Redesigning a nanobody against a Streptomyces beta strand repeat protein

The target is a DUF4097 family beta strand repeat protein from Streptomyces, possibly a single domain of it: MKLRTSNGDVTVEDARGGAIDARTSNGEMTIDTAAPQNIKARTTNGNLTVTAPPATDRISADDSQGDKEVAFKDDPSGKYRLDLSTTNGDLTVGPGD

The starting nanobody, numbered sequentially like the target: QVQLQESGGGLVQAGGSLRLSCAASGSSLSDYDVGWYRQAPGKLRELVAAIYTRGYTYYADSVKGRFTISRDNAKNTVYLQMNSLKAEDTAVYYCNADRNRRREDYDYWGQGTQVTVSS

Predicted starting complex, target first:
Amino acid sequence: MKLRTSNGDVTVEDARGGAIDARTSNGEMTIDTAAPQNIKARTTNGNLTVTAPPATDRISADDSQGDKEVAFKDDPSGKYRLDLSTTNGDLTVGPGD
Amino acid sequence: QVQLQESGGGLVQAGGSLRLSCAASGSSLSDYDVGWYRQAPGKLRELVAAIYTRGYTYYADSVKGRFTISRDNAKNTVYLQMNSLKAEDTAVYYCNADRNRRREDYDYWGQGTQVTVSS
């Protein structure tokens, strides 16, 4: 799944597999997955929120400005990769509520 | 600055139990996400169990139902209870602590404790 915009929010709900590649420049990005999968998500000026089931993933989370909360520990042996980035926004990844 | 010391490893027969301890000094572990990792020779280090400051726990599929992670804040210690041990559980076990990170990637590791499960 590839999603691209410049000035719009990106919302992915209930994803159940397949790679996610999502990008925006000026918008919030919310990704909610129901199964382990590769996720690449980027925004520049917006919050990035990823909700996923608890799993042992290889995680790269990069937030140049703002708050970062990574509620999963990185697992170098993980089958899937989470590659997440924002510049001017908060970055949150975890199991949700 | 946090110093982590693992203990409780050793040699045990398959089907047996061990309890690992990760004792901290320098700072309270109650503010940290703590994980147990393991590494066997020639393999990547893998996350086995974690206990998070937000109150939930995580277990790798290979250890679910057999291992239990717990935290004793009064003793500044995190435990890994390992039951029904298998030969595949043989590894050096490491304790890792990190804080809910804003922009810092810094974390702390203990020196490791060997667990050997004989069949």
């Amino acid at each position: 799944m590839k999603l691209r915009t410049s000035n719009g929010d990106v919302t992915v709900e209930d994803a159940r597999g397949g790679a996610i590649d999502a990008r925006t420049s000026n918008g919030e990005m919310t990704i909610d997955t129901a199964a382990p999968q590769n996720i690449k998500a980027r925004t520049t000026n917006g919050n990035l929120t990823v909700t996923a089931p608890p799993a042992t993933d290889r995680i790269s989370a990069d937030d140049s400005q703002g708050d970062k909360e990574v509620a999963f520990k990185d697992d170098p042996s993980g089958k899937y990769r989470l590659d997440l980035s924002t510049t001017n926004g908060d970055l949150t990844v975890g199991p949700g509520d | 600055q946090v110093q982590l010391q693992e203990s409780g490893g050793g040699l045990v027969q398959a089907g047996g139990s061990l309890r690992l301890s990760c004792a901290a000094s320098g700072s309270s572990l109650s503010d940290y996400d703590v994980g147990w990792y393991r590494q066997a020779p020639g393999k990547l280090r893998e996350l086995v169990a974690a206990i998070y400051t937000r109150g939930y726990t995580y277990y790798a599929d290979s250890v679910k139902g057999r291992f239990t992670i717990s935290r004793d804040n009064a003793k500044n210690t995190v435990y890994l209870q390992m039951n029904s041990l298998k030969a595949e559980d043989t590894a050096v076990y490491y304790c890792n602590a990190d804080r809910n990170r804003r922009r810092e990637d810094y974390d702390y590791w203990g020196q490791g404790t060997q667990v050997t499960v004989s069949s």

All structures and binding outcomes here are computed predictions, not measurements.

1. Q: Does changing the binder's CDR2 arginine 54 to tryptophan weaken predicted binding? A: Yes, greatly. In the starting design, our first parent, Arg54 forms a salt bridge with target Glu69. Neutral tryptophan cannot supply that charge, which may be why the mutant has no reliable pose.

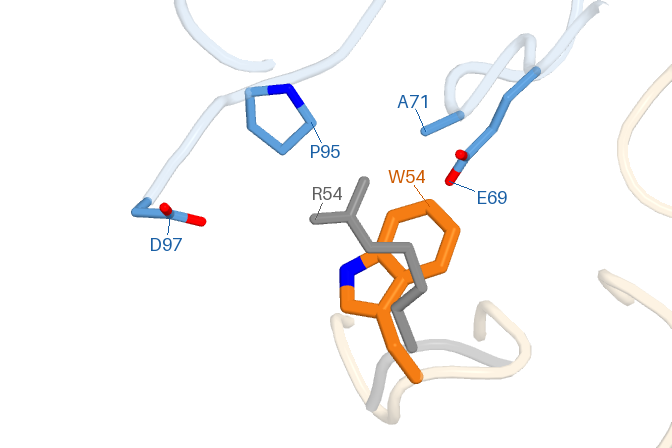
Arginine 54 to tryptophan, overlaid on the parent's pose near target Glu69, Ala71 and Pro95, with the old side chain gray, the new orange and target residues blue. Each close-up shows one of several predicted models, with close polar atoms joined by dashes; some don't hold up in repeat predictions, and the text doesn't count them.

2. Q: Do tyrosine 52 to glutamine and tyrosine 56 to proline in CDR2, with aspartate 98 to isoleucine in CDR3, help the binder stick? A: No, predicted binding is far worse. The tyrosines hydrogen-bond to the target backbone at Lys73 and Ala71, and Asp98 pairs with target Lys73. Losing two rings and a charge together plausibly explains the uncertain placement.

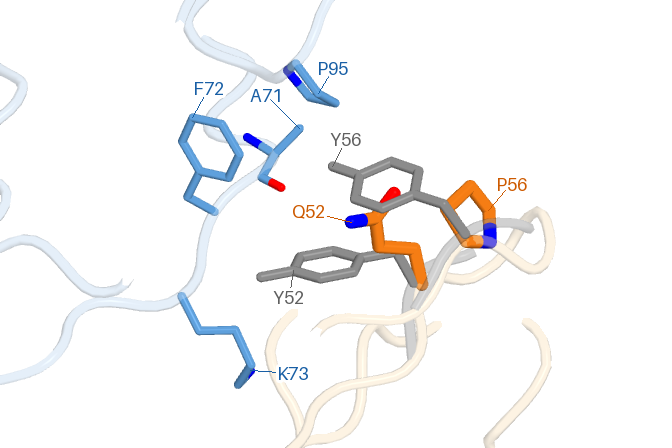
Gln52 and Pro56 overlaid on the parent's pose near target Ala71, Phe72, Lys73 and Pro95.

3. Q: Would aspartate 33 to glycine (CDR1), tyrosine 58 to leucine (CDR2) and arginine 102 to glycine (CDR3) bind less well? A: No, the mutant is predicted to bind better and becomes the parent. The glycines keep backbone hydrogen bonds to target Lys73 and Lys68, though the salt bridge to target Asp67 goes. Leu58 covers target Pro54, Ala55 and Thr56 as tyrosine did. Binder Arg45 and Asn96 gain backbone hydrogen bonds, but no single replacement can be credited.

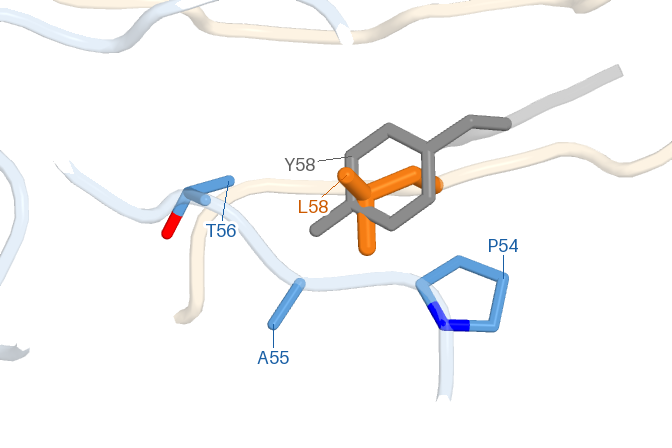
Tyrosine 58 to leucine beside target Pro54, Ala55 and Thr56.

4. Q: With glycine 33 to valine and CDR3 asparagine 100 to serine, does the binder hold more tightly? A: No, predicted binding is much weaker, with no dependable pose. In the parent, Asn100 rests against target Val70 and pairs with its backbone. Serine offers less surface, while branched valine may disturb the backbone bond to target Lys73.

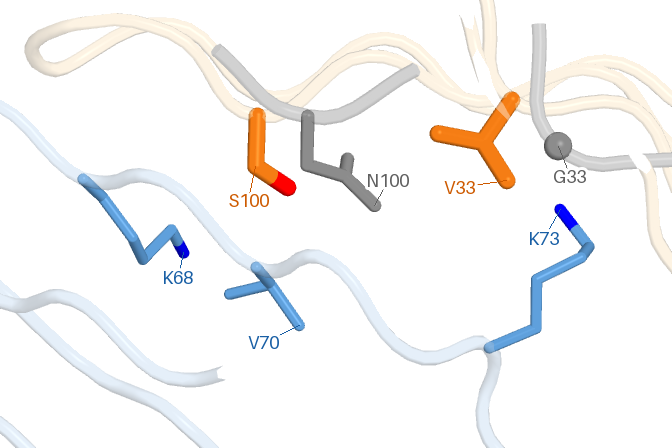
Ser100 and Val33 with target Lys68, Val70 and Lys73.

5. Q: What is the outcome of glycine 35 to glutamate (CDR1) with arginine 101 to glutamine (CDR3)? A: A large predicted reduction. Gly35 only grazes target Lys73, and Arg101 target Lys68 and Glu69. Such light contacts hardly explain the loss of a settled pose, though glutamate may not fit in glycine's space.

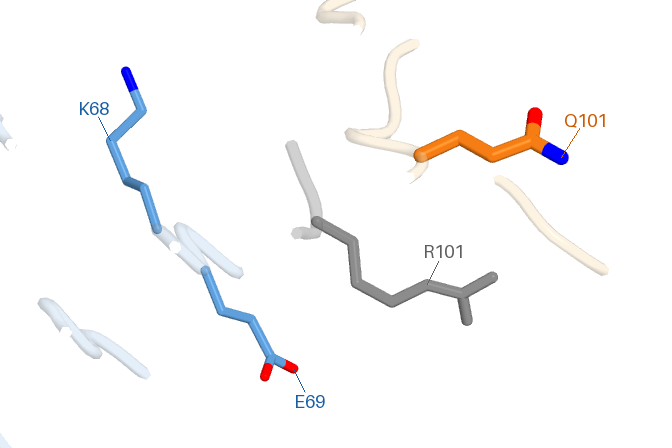
Gln101 overlaid on the parent's pose near target Lys68 and Glu69.

6. Q: Does glycine 102 to tyrosine make a weaker binder? A: Yes, the prediction is weaker. The backbone bond to target Lys68 survives, and neighboring binder Arg101 and Arg103 even gain contacts, so the contacts do not explain the drop.

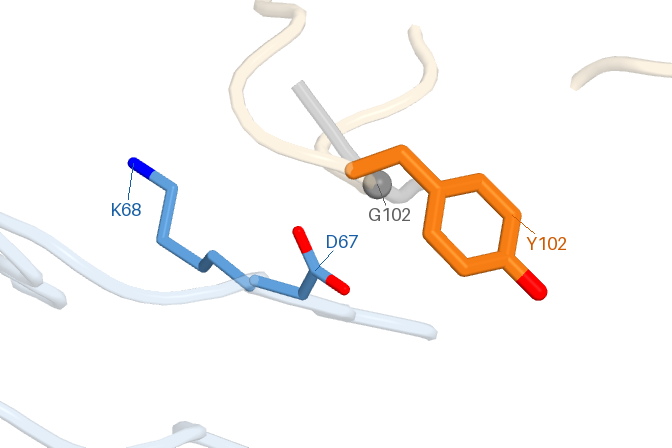
Glycine 102 to tyrosine beside target Asp67 and Lys68.

7. Q: Do tyrosine 52 to aspartate, asparagine 100 to phenylalanine and arginine 101 to glutamate improve binding? A: No, it is predicted to be far worse, and placement becomes unreliable. Aspartate lacks the ring that lies along target Ala71, Phe72 and Lys73. Phenylalanine may crowd target Val70, and Glu101 could repel target Glu69.

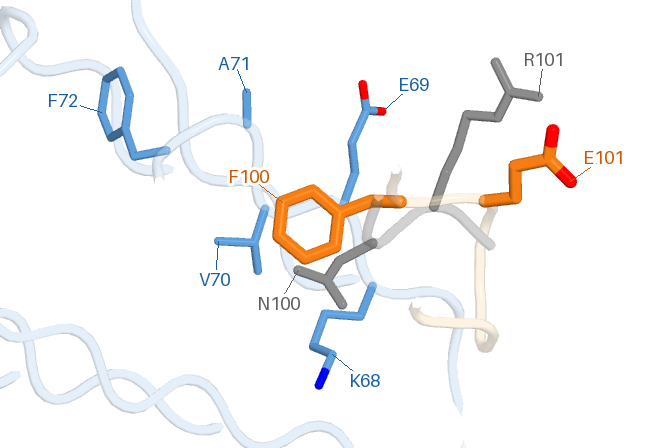
Phe100 and Glu101 overlaid on the parent's pose along target Lys68 to Phe72.

8. Q: Would asparagine 100 to glutamine with tyrosine 106 to isoleucine, both in CDR3, bind less well? A: No, better in the prediction, and this becomes the parent. Gln100, one carbon longer, keeps the contacts with target Val70 and adds a hydrogen bond to target Lys68, although binder Asp105 loses its salt bridge there. Position 106 makes no lasting contact either way. Glutamine's reach is a plausible cause, but it is not tested alone.

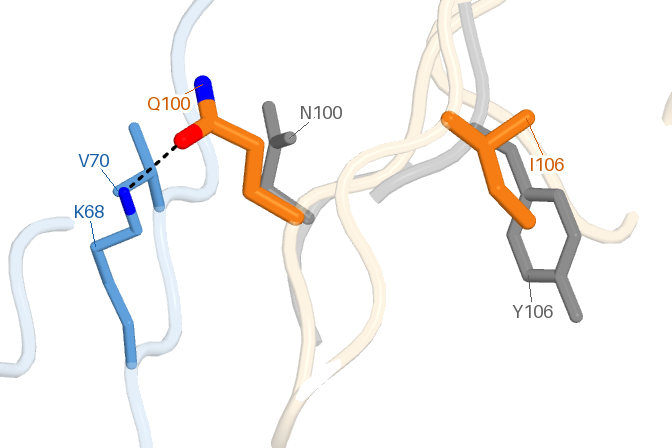
The Gln100 and Ile106 mutant with target Lys68 and Val70.

9. Q: Do tyrosine 56 to valine, leucine 58 to phenylalanine and CDR3 alanine 97 to aspartate tighten binding? A: No, predicted binding is far weaker, without a trustworthy pose. Valine cannot reproduce Tyr56's hydrogen bond to target Ala71 and may not reach target Pro54 and Pro95. Phe58 adds bulk, and Asp97 puts charge at a position only brushing target Lys73.

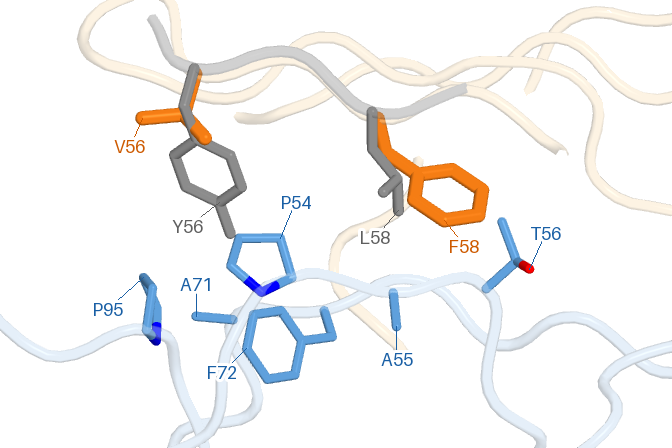
Val56 and Phe58 overlaid on the parent's pose near target Pro54, Thr56, Ala71 and Pro95.

10. Q: What comes of CDR2 alanine 50 to aspartate with glutamine 100 to isoleucine? A: A steep predicted reduction, leaving the pose uncertain. Isoleucine has no amide to bond with target Lys68. Ala50 sits at the edge of target Lys73, where an acid looks attractive but may be too enclosed.

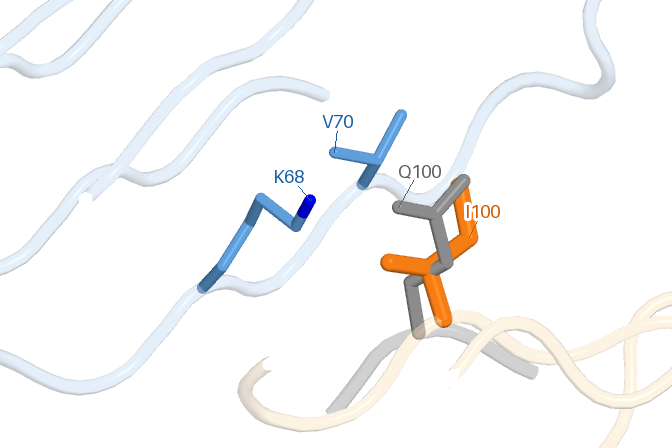
Glutamine 100 to isoleucine beside target Lys68 and Val70.

11. Q: Do leucine 58 to tyrosine and CDR3 asparagine 96 to aspartate weaken the binder? A: Yes, sharply in the model, and no clear pose emerges. Tyr58 fitted the starting design, so suspicion falls on Asp96. Asn96 hydrogen-bonds to target Lys73 and lies against it, a role that may need a neutral amide.

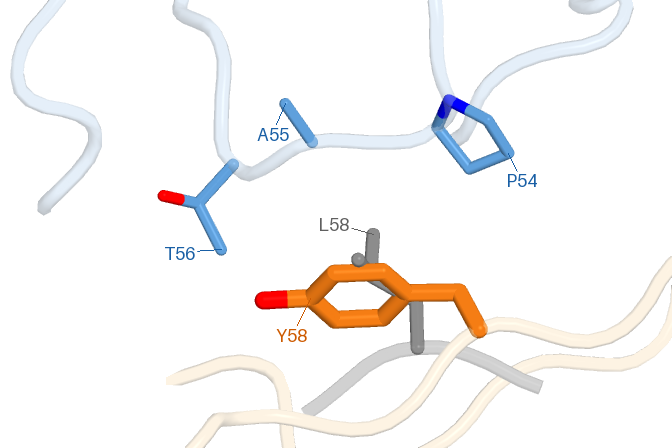
Leucine 58 to tyrosine beside target Pro54, Ala55 and Thr56.

12. Q: Do tyrosine 52 to asparagine, CDR2 tyrosine 59 to phenylalanine and aspartate 98 to serine help it stick? A: No, predicted binding is much worse and the pose doubtful. Tyr59 scarcely meets target Thr56, so the likelier causes are losing Tyr52's ring and Asp98's salt bridge, both at target Lys73.

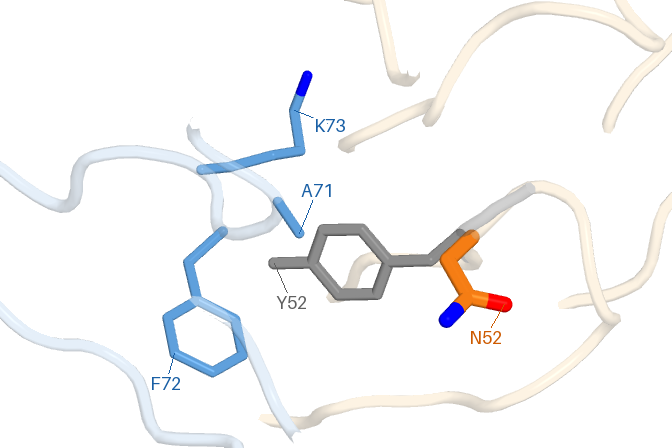
Asn52 overlaid on the parent's pose near target Ala71, Phe72 and Lys73.

13. Q: Would tyrosine 52 to arginine, tyrosine 56 to phenylalanine and leucine 58 to isoleucine bind less well? A: Yes, far less well by prediction, with no firm placement. Arg52 brings positive charge toward target Lys73, Phe56 lacks the hydroxyl available to bond with target Ala71, and Ile58 reshapes the contact with target Pro54 to Thr56. Any could contribute.

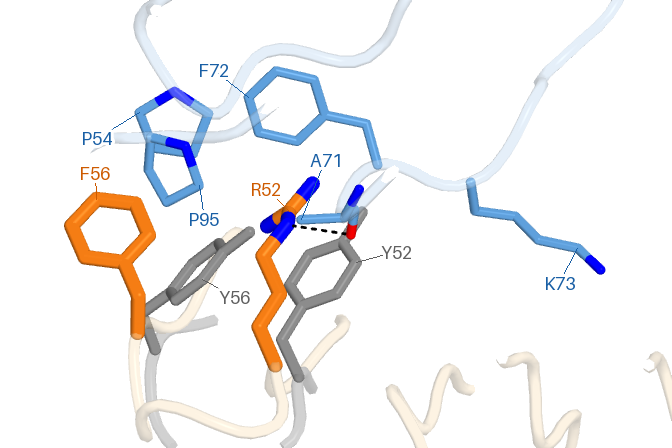
Arg52 and Phe56 with target Pro54, Ala71, Phe72, Lys73 and Pro95.

14. Q: Do tyrosine 52 to isoleucine, arginine 101 to methionine and glycine 102 to glutamate give a tighter hold? A: No, predicted binding is far weaker. Ile52 still touches target Ala71 and Phe72 but loses both packing and hydrogen bonding at Lys73. Met101 keeps contact with target Glu69, while Glu102 loses the backbone bond to target Lys68. Binder Arg45 and Tyr56 also lose hydrogen bonds, which a little new packing apparently cannot offset.

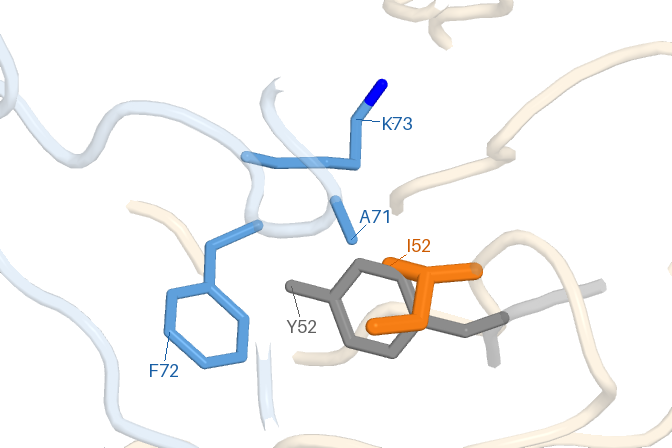
Tyrosine 52 to isoleucine beside target Ala71, Phe72 and Lys73.

15. Q: What is the outcome of arginine 54 to tryptophan in the current parent? A: A predicted improvement, and it is carried forward. Here Arg54 has no stable target contact, so unlike in the first mutant there is no salt bridge to lose. Trp54 settles against target Ala71, Phe72 and Pro95. Covering this nonpolar patch seems to outweigh the contacts binder Tyr52 and Tyr56 give up there, including Tyr56's hydrogen bond.

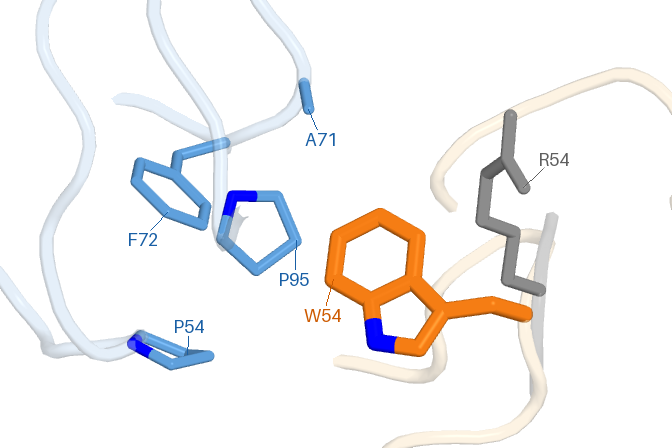
Arginine 54 to tryptophan with target Pro54, Ala71, Phe72 and Pro95.

16. Q: Do glycine 35 to lysine, alanine 97 to phenylalanine and arginine 101 to serine make a weaker binder? A: Yes, a much weaker one in the model, with no reliable pose. All three original residues touch the target only lightly. Gly35 and Ala97 border target Lys73, however, so bulk there may crowd it, and Lys35 could repel it.

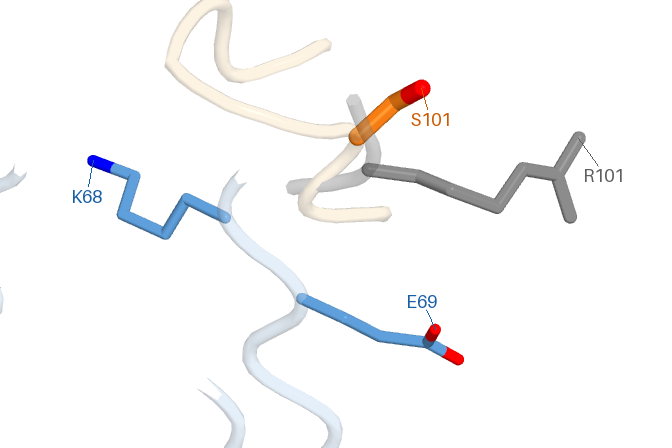
Ser101 overlaid on the parent's pose near target Lys68 and Glu69.

17. Q: Do asparagine 96 to lysine and alanine 97 to proline improve binding? A: No, the prediction is far worse and the pose unsettled. Asn96 holds target Lys73 through both side chain and backbone. Lysine puts like charges together, and proline may distort the base of CDR3.

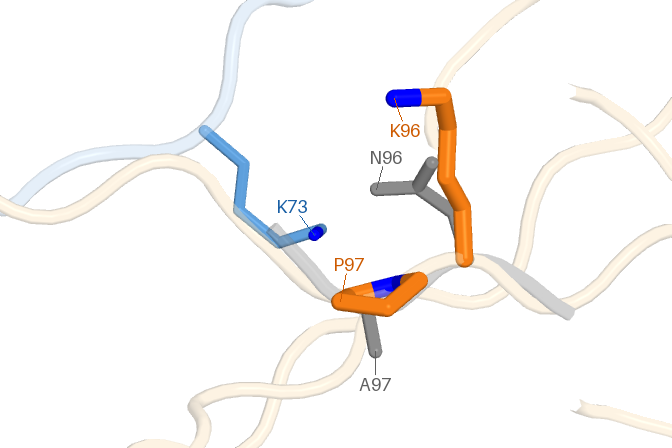
Lys96 and Pro97 overlaid on the parent's pose near target Lys73.

18. Q: Would CDR1 valine 34 to tyrosine bind less well? A: No, about as well by prediction, and the parent stays. Either residue only skims target Lys73. Binder Arg103 gains hydrogen bonds to target Ser64 and Gly66, while binder Tyr37 and Asn96 lose contacts with target Lys73, perhaps an even trade.

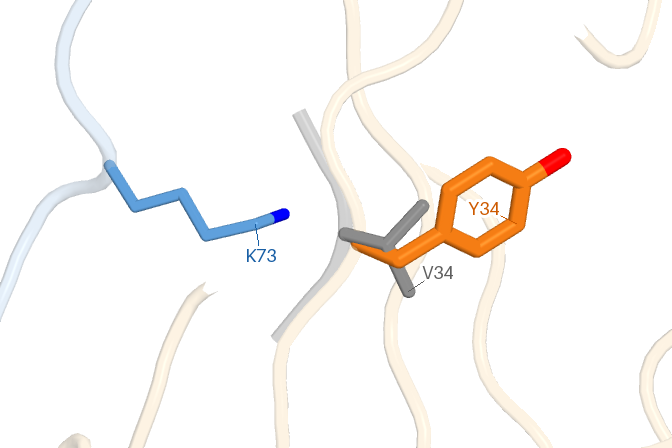
Valine 34 to tyrosine near target Lys73.

The best design is mutant 15, carrying Gly33, Trp54, Leu58, Gln100, Gly102 and Ile106. It has a confidently modelled interface and is predicted to bind far better than the start.

Its sequence: QVQLQESGGGLVQAGGSLRLSCAASGSSLSDYGVGWYRQAPGKLRELVAAIYTWGYTLYADSVKGRFTISRDNAKNTVYLQMNSLKAEDTAVYYCNADRQRGREDIDYWGQGTQVTVSS

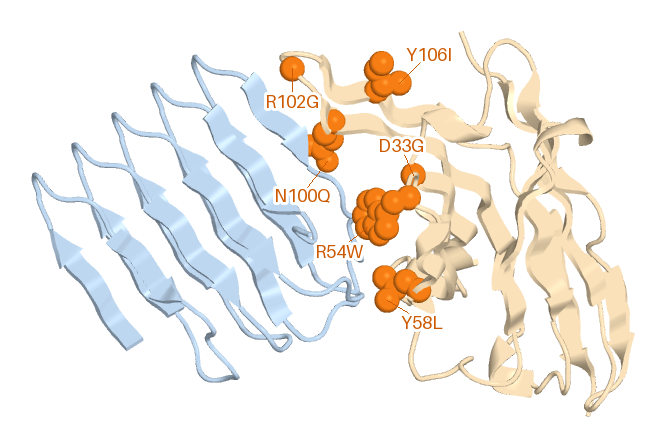
The final complex, with the target pale blue, the binder pale orange and side chains that differ from the start as orange spheres.

The predictions favor a binder built around target Lys73, with an acid at binder position 98, a neutral amide at 96, aromatic rings at 37 and 52, and a backbone bond from Gly33. Framework Tyr37, Leu47 and Arg45 extend the interface to target Asp74, Asp75 and Ser77.

In CDR2, they favor nonpolar surface: Trp54 on target Ala71, Phe72 and Pro95, provided no salt bridge is sacrificed, with Tyr56 and Leu58 around target Pro54. In CDR3, they favor Gln100 and Gly102 pairing with the target backbone at Val70 and Lys68, while Gln100's amide and Asp105's charge engage that lysine.

The predictions disfavor tyrosine at 102. Replacing Tyr52, Asn96 or Asp98, or adding bulk or charge at binder positions 35, 50 and 97, also looks best avoided, although those changes appear only in combinations, so their individual costs remain inferred.